The target is a response regulatory domain-containing protein from the bacterium *Donghicola*, and the sequence used here may be only one domain of it. Domains of this family commonly act as switches in bacterial signalling, turned on by phosphorylation of an aspartate.

The target's sequence: MTDQKTLRVLIVEDEPIVAMDLAEMVEGWGHNVVGPASKRANGVALAESEDIDFAILDVNLGRGETSEAIAAALRARGIRFMFLSAHKAAAIDFCMGEDVMQKPVIVSQLETRLQDFADTTFSQQAI

The site lies mostly on one stretch near the start of the target chain. A loop carrying Glu15 leads into a helix with Ile17, Val18, Met20, Asp21, Glu24 and Met25. Lys103, Pro104 and Val105, in a loop, and Val107, in a helix, lie alongside. The surface is therefore mixed: greasy side chains sit among three acids, Glu15, Asp21 and Glu24.

The binder is a minibinder of 82 residues, and it began as this sequence: DPDDPPFSESSLLAFVALMMRAARSNGGSRRRLEELFREFTDREKERLYEMLLETLRRSRSDPEEDRAVLALFEELRAQARQ

This is the structural model for those sequences.
């Protein structure tokens, strides 16, 4: 039997249908979703408290909020993540070398990035 | 209009993607769609239906798949009606 390579993936996205679409994709690939969260405060609370392997953060959360504080919370715990953005990485003032995927999200590219992360993370946990 | 637009383009496209996946799979996306439909107003459901129809008409999709997607929408709408 091969080990299940299951990630716990935080999703932060302010539009509920978009968040649910992302969650369904991630779950369809065999991972567990934390959240999704639509607002900065809830995103920070989850980023600080939950068991998270990887996160997908929309840069803009509407109403003047960004995912900056959420990114900071994840960094403080050593949790890797990526940004989703309408803009290039250089336009994101609080990006510190994290992966950035430009919107619109290409499903196969997102799947590949999560799979690559899972393969790297679990390669040292072979049973 | 005097009402906020009900959905962004991103939300409309995401909705169509969710519906297509739910119609193809045996229940994977359906629970989340049921939750969404309970929260939508009748006006929002009408806008989503219009977008779904427009997408199916313009894509050269399988007619049997189109019927399954539309049937799913009607089931979800009926269930959310109370």
């Amino acid at each position: 039997m091969t080990d299940q390579k299951t990630l716990r993936v935080l999703i932060v996205e302010d539009e509920p249908i978009v968040a649910m679409d992302l969650a369904e994709m991630v779950e369809g690939w065999g991972h567990n979703v934390v959240g999704p969260a639509s607002k900065r405060a809830n995103g920070v609370a989850l980023a600080e408290s939950e068991d998270i392997d990887f996160a997908i953060l929309d840069v803009n959360l509407g109403r003047g909020e960004t995912s900056e504080a959420i990114a900071a919370a994840l960094r403080a715990r050593g949790i890797r993540f990526m940004f989703l953005s309408a803009h290039k990485a250089a336009a994101i003032d609080f990006c510190m070398g994290e992966d950035v995927m430009q919107k619109p999200v290409i499903v196969s590219q997102l799947e590949t990035r999560l799979q690559d992360f899972a393969d790297t993370t679990f390669s040292q946990q072979a049973i | 209009d005097p009402d906020d637009p009900p959905f962004s383009e991103s939300s409309l496209l995401a909705f169509v993607a969710l519906m297509m996946r739910a119609a193809r799979s045996n229940g994977g996306s359906r629970r989340r769609l049921e939750e969404l439909f309970r929260e939508f107003t009748d006006r929002e459901k009408e806008r989503l239906y219009e977008m779904l129809l427009e997408t199916l008409r313009r894509s050269r999709s399988d007619p049997e798949e189109d019927r399954a997607v539309l049937a799913l929408f009607e089931e979800l709408r009926a269930q959310a009606r109370q």

In the starting model, the binder's Phe7, Phe15, Leu36 and Phe40 all lay against the target's Ile17, and Leu36 also reached Met20. The binder's Ala14 sat close to Ile17, Val18 and Asp21, and its Leu18 covered Met20, Asp21 and Glu24. Polar contacts ringed this core: Ser8 and Ser11 hydrogen-bonded to Glu15, Ser29 to Glu24, and Arg21 formed a salt bridge with Asp21. Arg32 touched Met20 and paired with the target's Glu27.

Every structure and every outcome described here was computed, not measured. Each trial was compared with the best design so far, called the template.

The first trial was Ser11Glu, in the binder's first helix. When this replacement was introduced, the complex with the target was predicted to be about as tight as before, so the template stayed as it was. Ser11 had hydrogen-bonded to the target's Glu15 and touched Ile17. Glu11 still lay against Glu15, but with a like charge close by, and the contact with Ile17 was gone. Repulsion between two acids would be expected to cost something, so the contacts do not explain why the result was level.

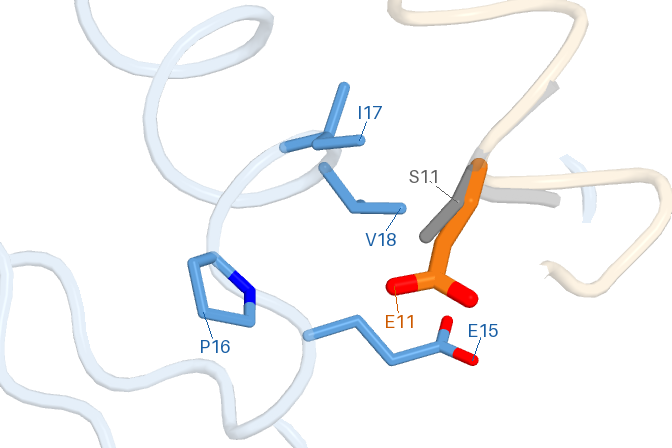
Close-up of Ser11Glu, with the old side chain in gray, the new one in orange, and the target's Glu15, Pro16, Ile17 and Val18 in blue. Throughout, dashed lines are the polar contacts of just the one model drawn; a bond that most other predictions lack is treated as absent in the text.

The next variant carried Arg21His, further along the same helix. The predicted verdict was strongly destabilizing for binding, and the template was kept. Arg21 had formed a salt bridge with the target's Asp21, whereas the histidine variant gave no binding arrangement that could be trusted. A likely reason is charge: arginine is reliably positive, while histidine is mostly neutral near physiological pH and so makes a weaker partner for an acid.

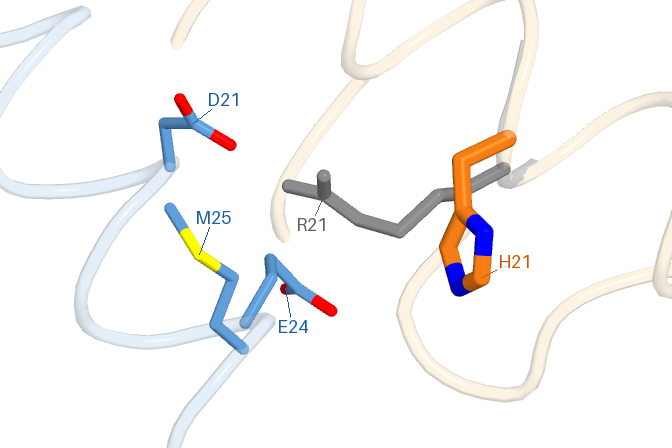
Close-up of Arg21His, with the variant laid onto the earlier design's pose, near the target's Asp21, Glu24 and Met25.

Ser8Asn came next, in the loop ahead of the first helix. The target was modelled as associating less readily with this variant than with the template, which was retained. Ser8 had hydrogen-bonded to the target's Glu15, while Asn8 made only a marginal contact with it. Asparagine is polar too, so the setback may reflect the loss of that particular hydrogen bond, perhaps because the side chain is larger.

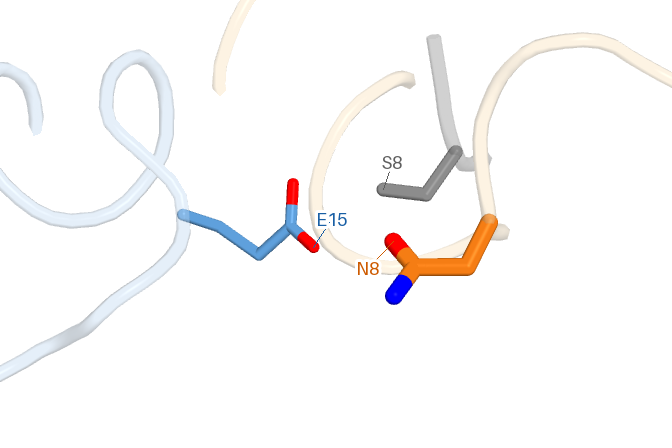
Close-up of Ser8Asn beside the target's Glu15.

The following trial was Leu18Ile, in the first helix. This replacement was predicted to improve affinity for the target, and the variant became the new template. Leu18 had rested against the target's Met20, Asp21 and Glu24, and Ile18 touched the same three residues. The two side chains are equally greasy and differ only in where they branch. The listed contacts do not account for the gain.

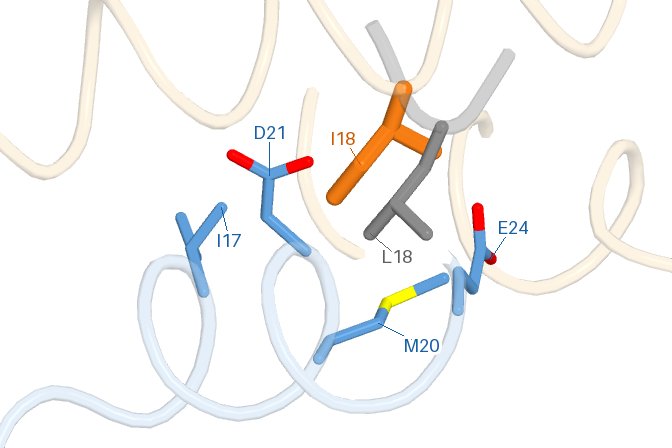
Close-up of Leu18Ile beside the target's Ile17, Met20, Asp21 and Glu24.

Phe40Met was then tried on the Ile18 template, in a loop after the second helix. When it was introduced, the complex was predicted to be weaker, and the template did not change. Phe40 had lain against the target's Ile17, but Met40 hardly reached it. Both side chains are hydrophobic, so the likely loss is one of contact: the broad aromatic ring covered Ile17 and the slimmer methionine did not.

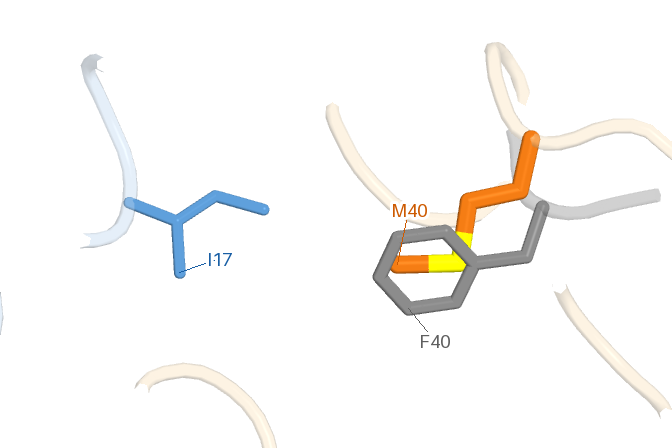
Close-up of Phe40Met beside the target's Ile17.

The next variant had Phe15Asp, in the first helix. Its predicted verdict was strongly destabilizing for binding, so the template was kept. In that template Phe15 made only a slight contact with the target's Ile17, yet with Asp15 the model no longer settled on a credible complex. A charged side chain is a poor substitute for an aromatic one next to a greasy residue, which may be part of the reason.

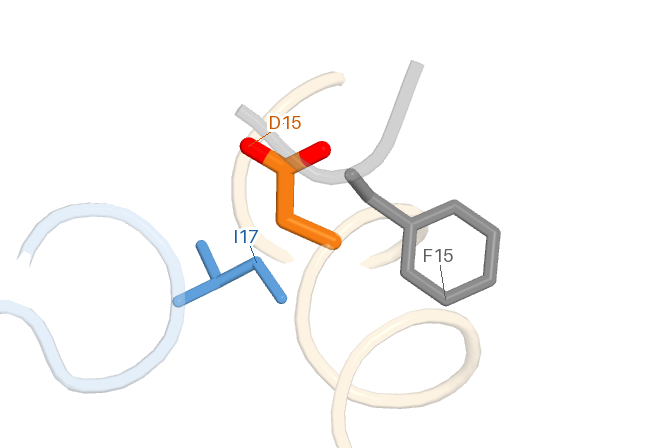
Close-up of Phe15Asp beside the target's Ile17.

Phe15Met tested the same position with a hydrophobic side chain. The target was modelled as associating far less readily with this variant than with the template, which again stood. Met15 actually made fuller contact with the target's Ile17 than Phe15 had, although the binder's Ile18 lost its contact with Glu24. Charge therefore cannot be the whole story at this position. Contact with Ile17 does not explain the result either, and the lost contact at Ile18 is at most a partial clue.

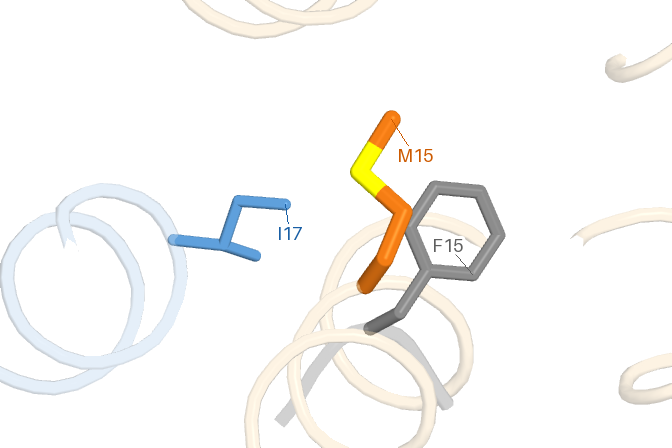
Close-up of Phe15Met beside the target's Ile17.

The next replacement was Ala14Gly, also in the first helix. It was predicted to weaken affinity for the target greatly, and the template was unchanged. Ala14 had nestled against the target's Ile17, Val18 and Asp21, but the glycine variant yielded no dependable binding arrangement. Glycine has no side chain to fill that space, which probably contributed.

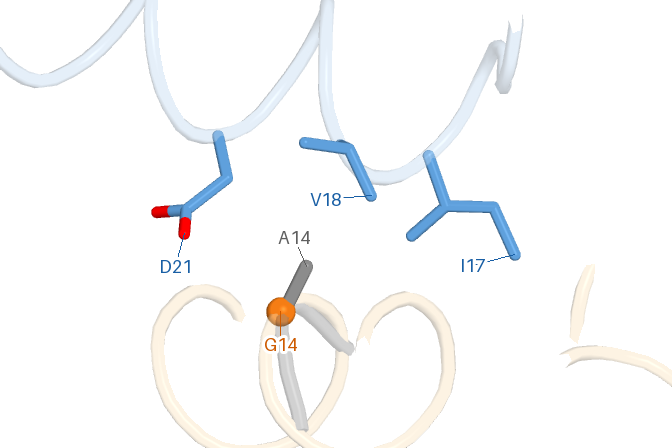
Close-up of Ala14Gly, with the variant laid onto the earlier design's pose, near the target's Ile17, Val18 and Asp21.

Ala14Lys took the same position in the opposite direction, towards bulk and charge. When it was introduced, the complex was predicted to be much weaker, and the template remained. Lys14 did form a salt bridge with the target's Asp21, but the contacts with Ile17 and Val18 disappeared. Elsewhere the binder's Arg32 came to touch the target's Ala23, and Leu36 and Phe40 came to touch Pro16. The long side chain was probably too large for a space that alanine filled, and the new salt bridge did not make up for it.

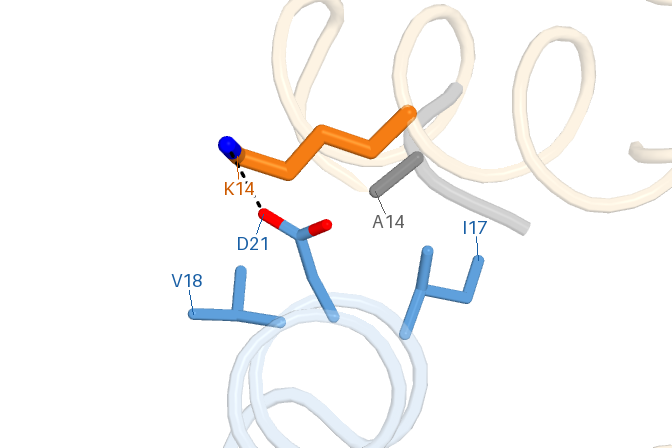
Close-up of Ala14Lys, with the old binder laid onto the new pose, near the target's Ile17, Val18 and Asp21.

The next variant carried Ser8Glu, back in the loop before the first helix. The predicted verdict was strongly destabilizing for binding, and the template was kept. The hydrogen bond from Ser8 to the target's Glu15 gave way to a model with no reliable placement of the binder. Setting one acid against another is the likely problem here, though Ser11Glu had brought a like charge near the same residue without a predicted penalty.

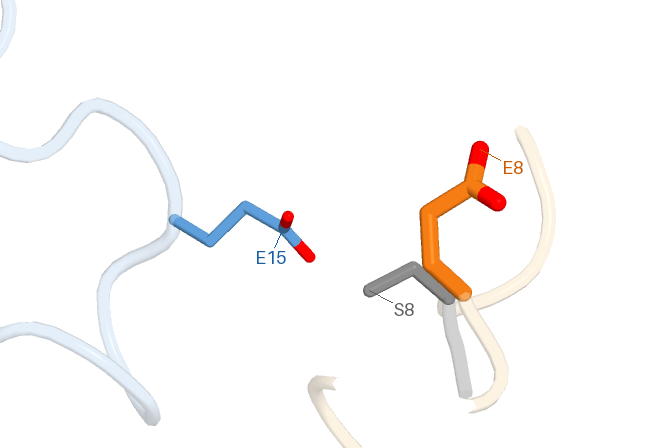
Close-up of Ser8Glu, with the variant laid onto the earlier design's pose, near the target's Glu15.

Ala17His followed, in the first helix next to Ile18. The target was modelled as associating more readily with this variant than with the template, so His17 was carried forward alongside Ile18. Ala17 had made only a faint contact with the target's Asp21. His17 hydrogen-bonded to Asp21, lay against it, and also reached Val107. A larger, polar, aromatic side chain can serve both an acid and a greasy neighbor, which plausibly accounts for the gain.

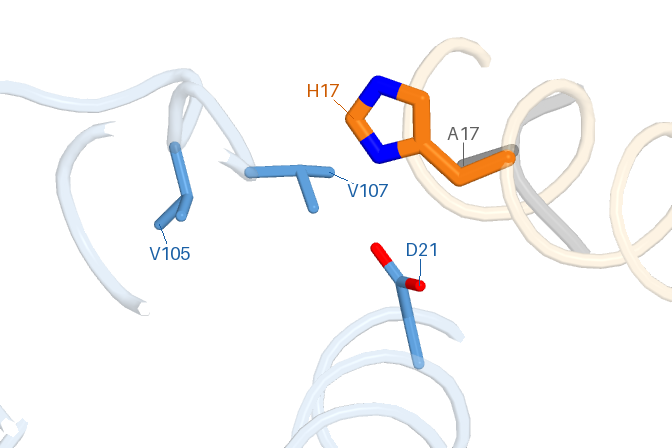
Close-up of Ala17His beside the target's Asp21, Val105 and Val107.

Arg77Lys was the next replacement, in the binder's fourth helix. It was predicted to leave affinity for the target about as it was, and the template did not change. Neither Arg77 nor Lys77 made a lasting contact with the target. A swap that keeps the positive charge, at a position away from the interface, would be expected to matter little.

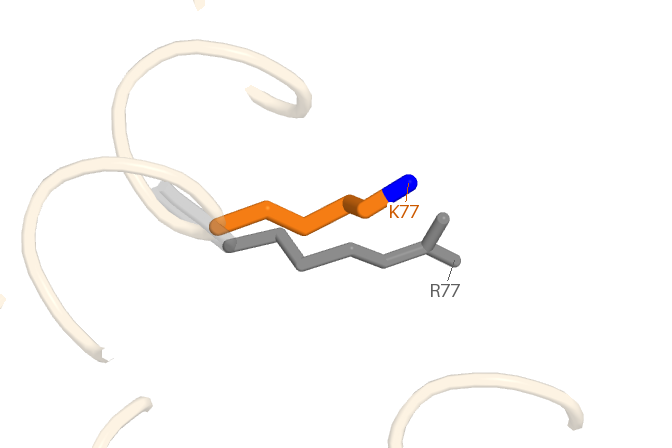
Close-up of Arg77Lys, where no target residue is close enough to be drawn.

Next came Gly27Ser, in the loop between the first two helices. When it was introduced, the complex was predicted to be essentially no different, and the template stayed. Position 27 made no steady contact with the target before or after. The binder's nearby Ser29 did lose its hydrogen bond to the target's Glu24, so that bond may contribute little to the predicted binding.

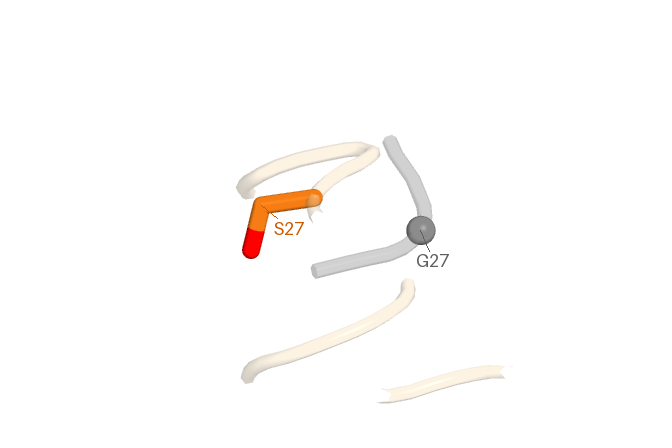
Close-up of Gly27Ser, with the old binder laid onto the new pose and no target residue close enough to be drawn.

The following variant had Leu36Phe, in the second helix. The predicted verdict was roughly neutral for binding, so the template was retained. Leu36 had rested on the target's Ile17. Phe36 kept that contact and added Pro16, while the binder's Phe15 also settled more fully against Ile17. Both side chains are hydrophobic and evidently fit in the model, but the extra contact brought no clear predicted gain.

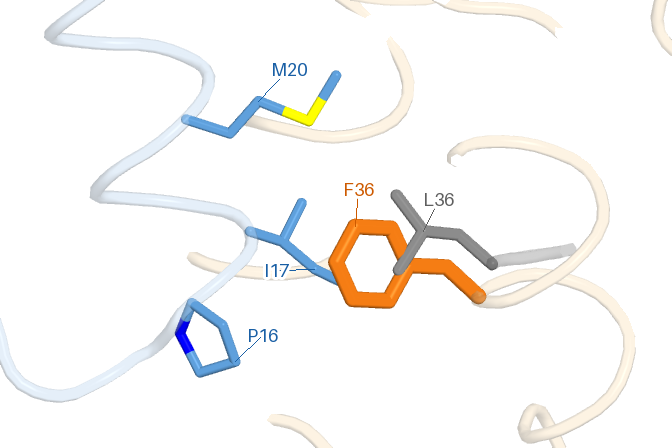
Close-up of Leu36Phe beside the target's Pro16, Ile17 and Met20.

Ser10Phe was tried next, at the start of the first helix. The target was modelled as associating about as readily with this variant as with the template, which was left in place. Ser10 had only grazed the target's Val18, Lys103 and Pro104. Phe10 lay firmly against Lys103 and Pro104 and reached Ala86, but the binder's His17 lost its contact with Val107. The gain and the loss may have offset each other.

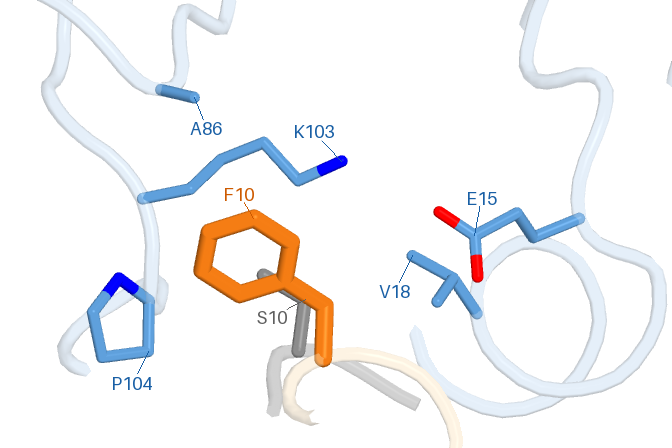
Close-up of Ser10Phe beside the target's Glu15, Val18, Ala86, Lys103 and Pro104.

Ser8Lys returned to the loop position facing the target's Glu15. It was predicted to leave affinity for the target much as it was, and the template was kept. The hydrogen bond from Ser8 was replaced by contact between Lys8 and Glu15. Ser10 gained a hydrogen bond to Glu15, as did the backbone of Ser11, while His17 lost its contacts with Asp21 and Val107, though not its hydrogen bond to Asp21. A positive side chain suits an acidic neighbor, which may be why lysine was tolerated where glutamate was not.

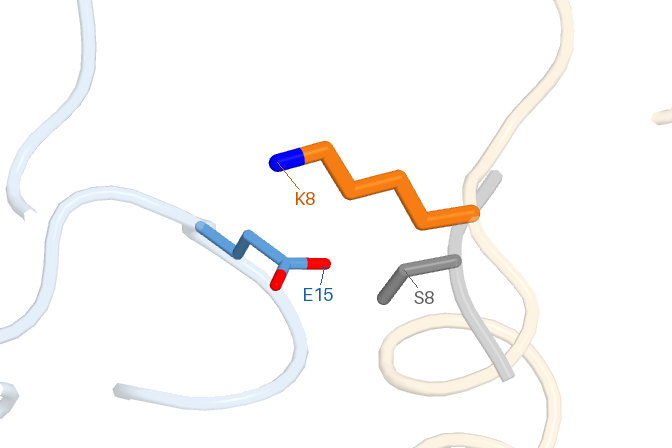
Close-up of Ser8Lys beside the target's Glu15.

With that, the trials ended. The overall best design was the template carrying Leu18Ile and Ala17His, and it was predicted to bind far more tightly than the starting design.

The best design's sequence: DPDDPPFSESSLLAFVHIMMRAARSNGGSRRRLEELFREFTDREKERLYEMLLETLRRSRSDPEEDRAVLALFEELRAQARQ

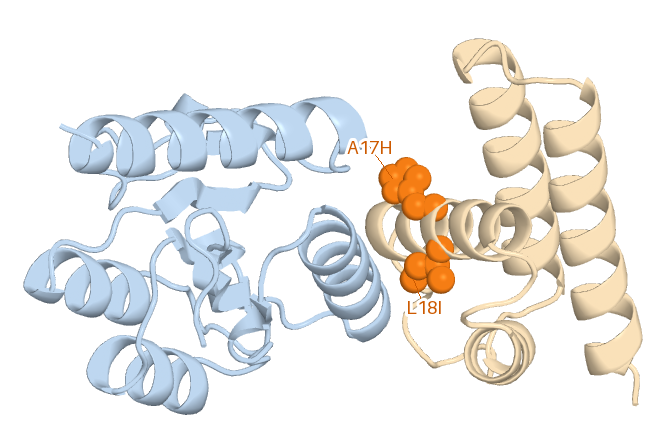
The whole final complex, with the target in pale blue, the binder in pale orange, and the side chains that differ from the start, His17 and Ile18, as orange spheres.

Taken together, the predictions favor a binder whose first helix lies along the target's Ile17 to Glu24 stretch and matches its mixture of grease and acid. Position 14 calls for a small side chain: alanine fits, while glycine and lysine were both predicted to be far worse. Position 15 favors phenylalanine over aspartate or methionine, for reasons the contacts leave open. Position 17 gains from histidine, which can engage both Asp21 and Val107, and position 18 prefers isoleucine to leucine, again without a visible cause. Position 21 favors arginine, which in the final model pairs with both Asp21 and Glu24; histidine was a poor replacement.

Around that helix, Ile17 wants hydrophobic cover. Phenylalanine is preferred to methionine at position 40, while leucine and phenylalanine serve about equally at position 36. Facing Glu15, position 8 accepts serine or lysine, but asparagine was predicted to be worse and glutamate far worse. An acid near Glu15 is thus a risk, though not a uniform one, since position 11 tolerated it. The predictions also warn against counting contacts: new ones at positions 10, 14, 15 and 36 brought no predicted gain, and at 14 and 15 they came with large losses.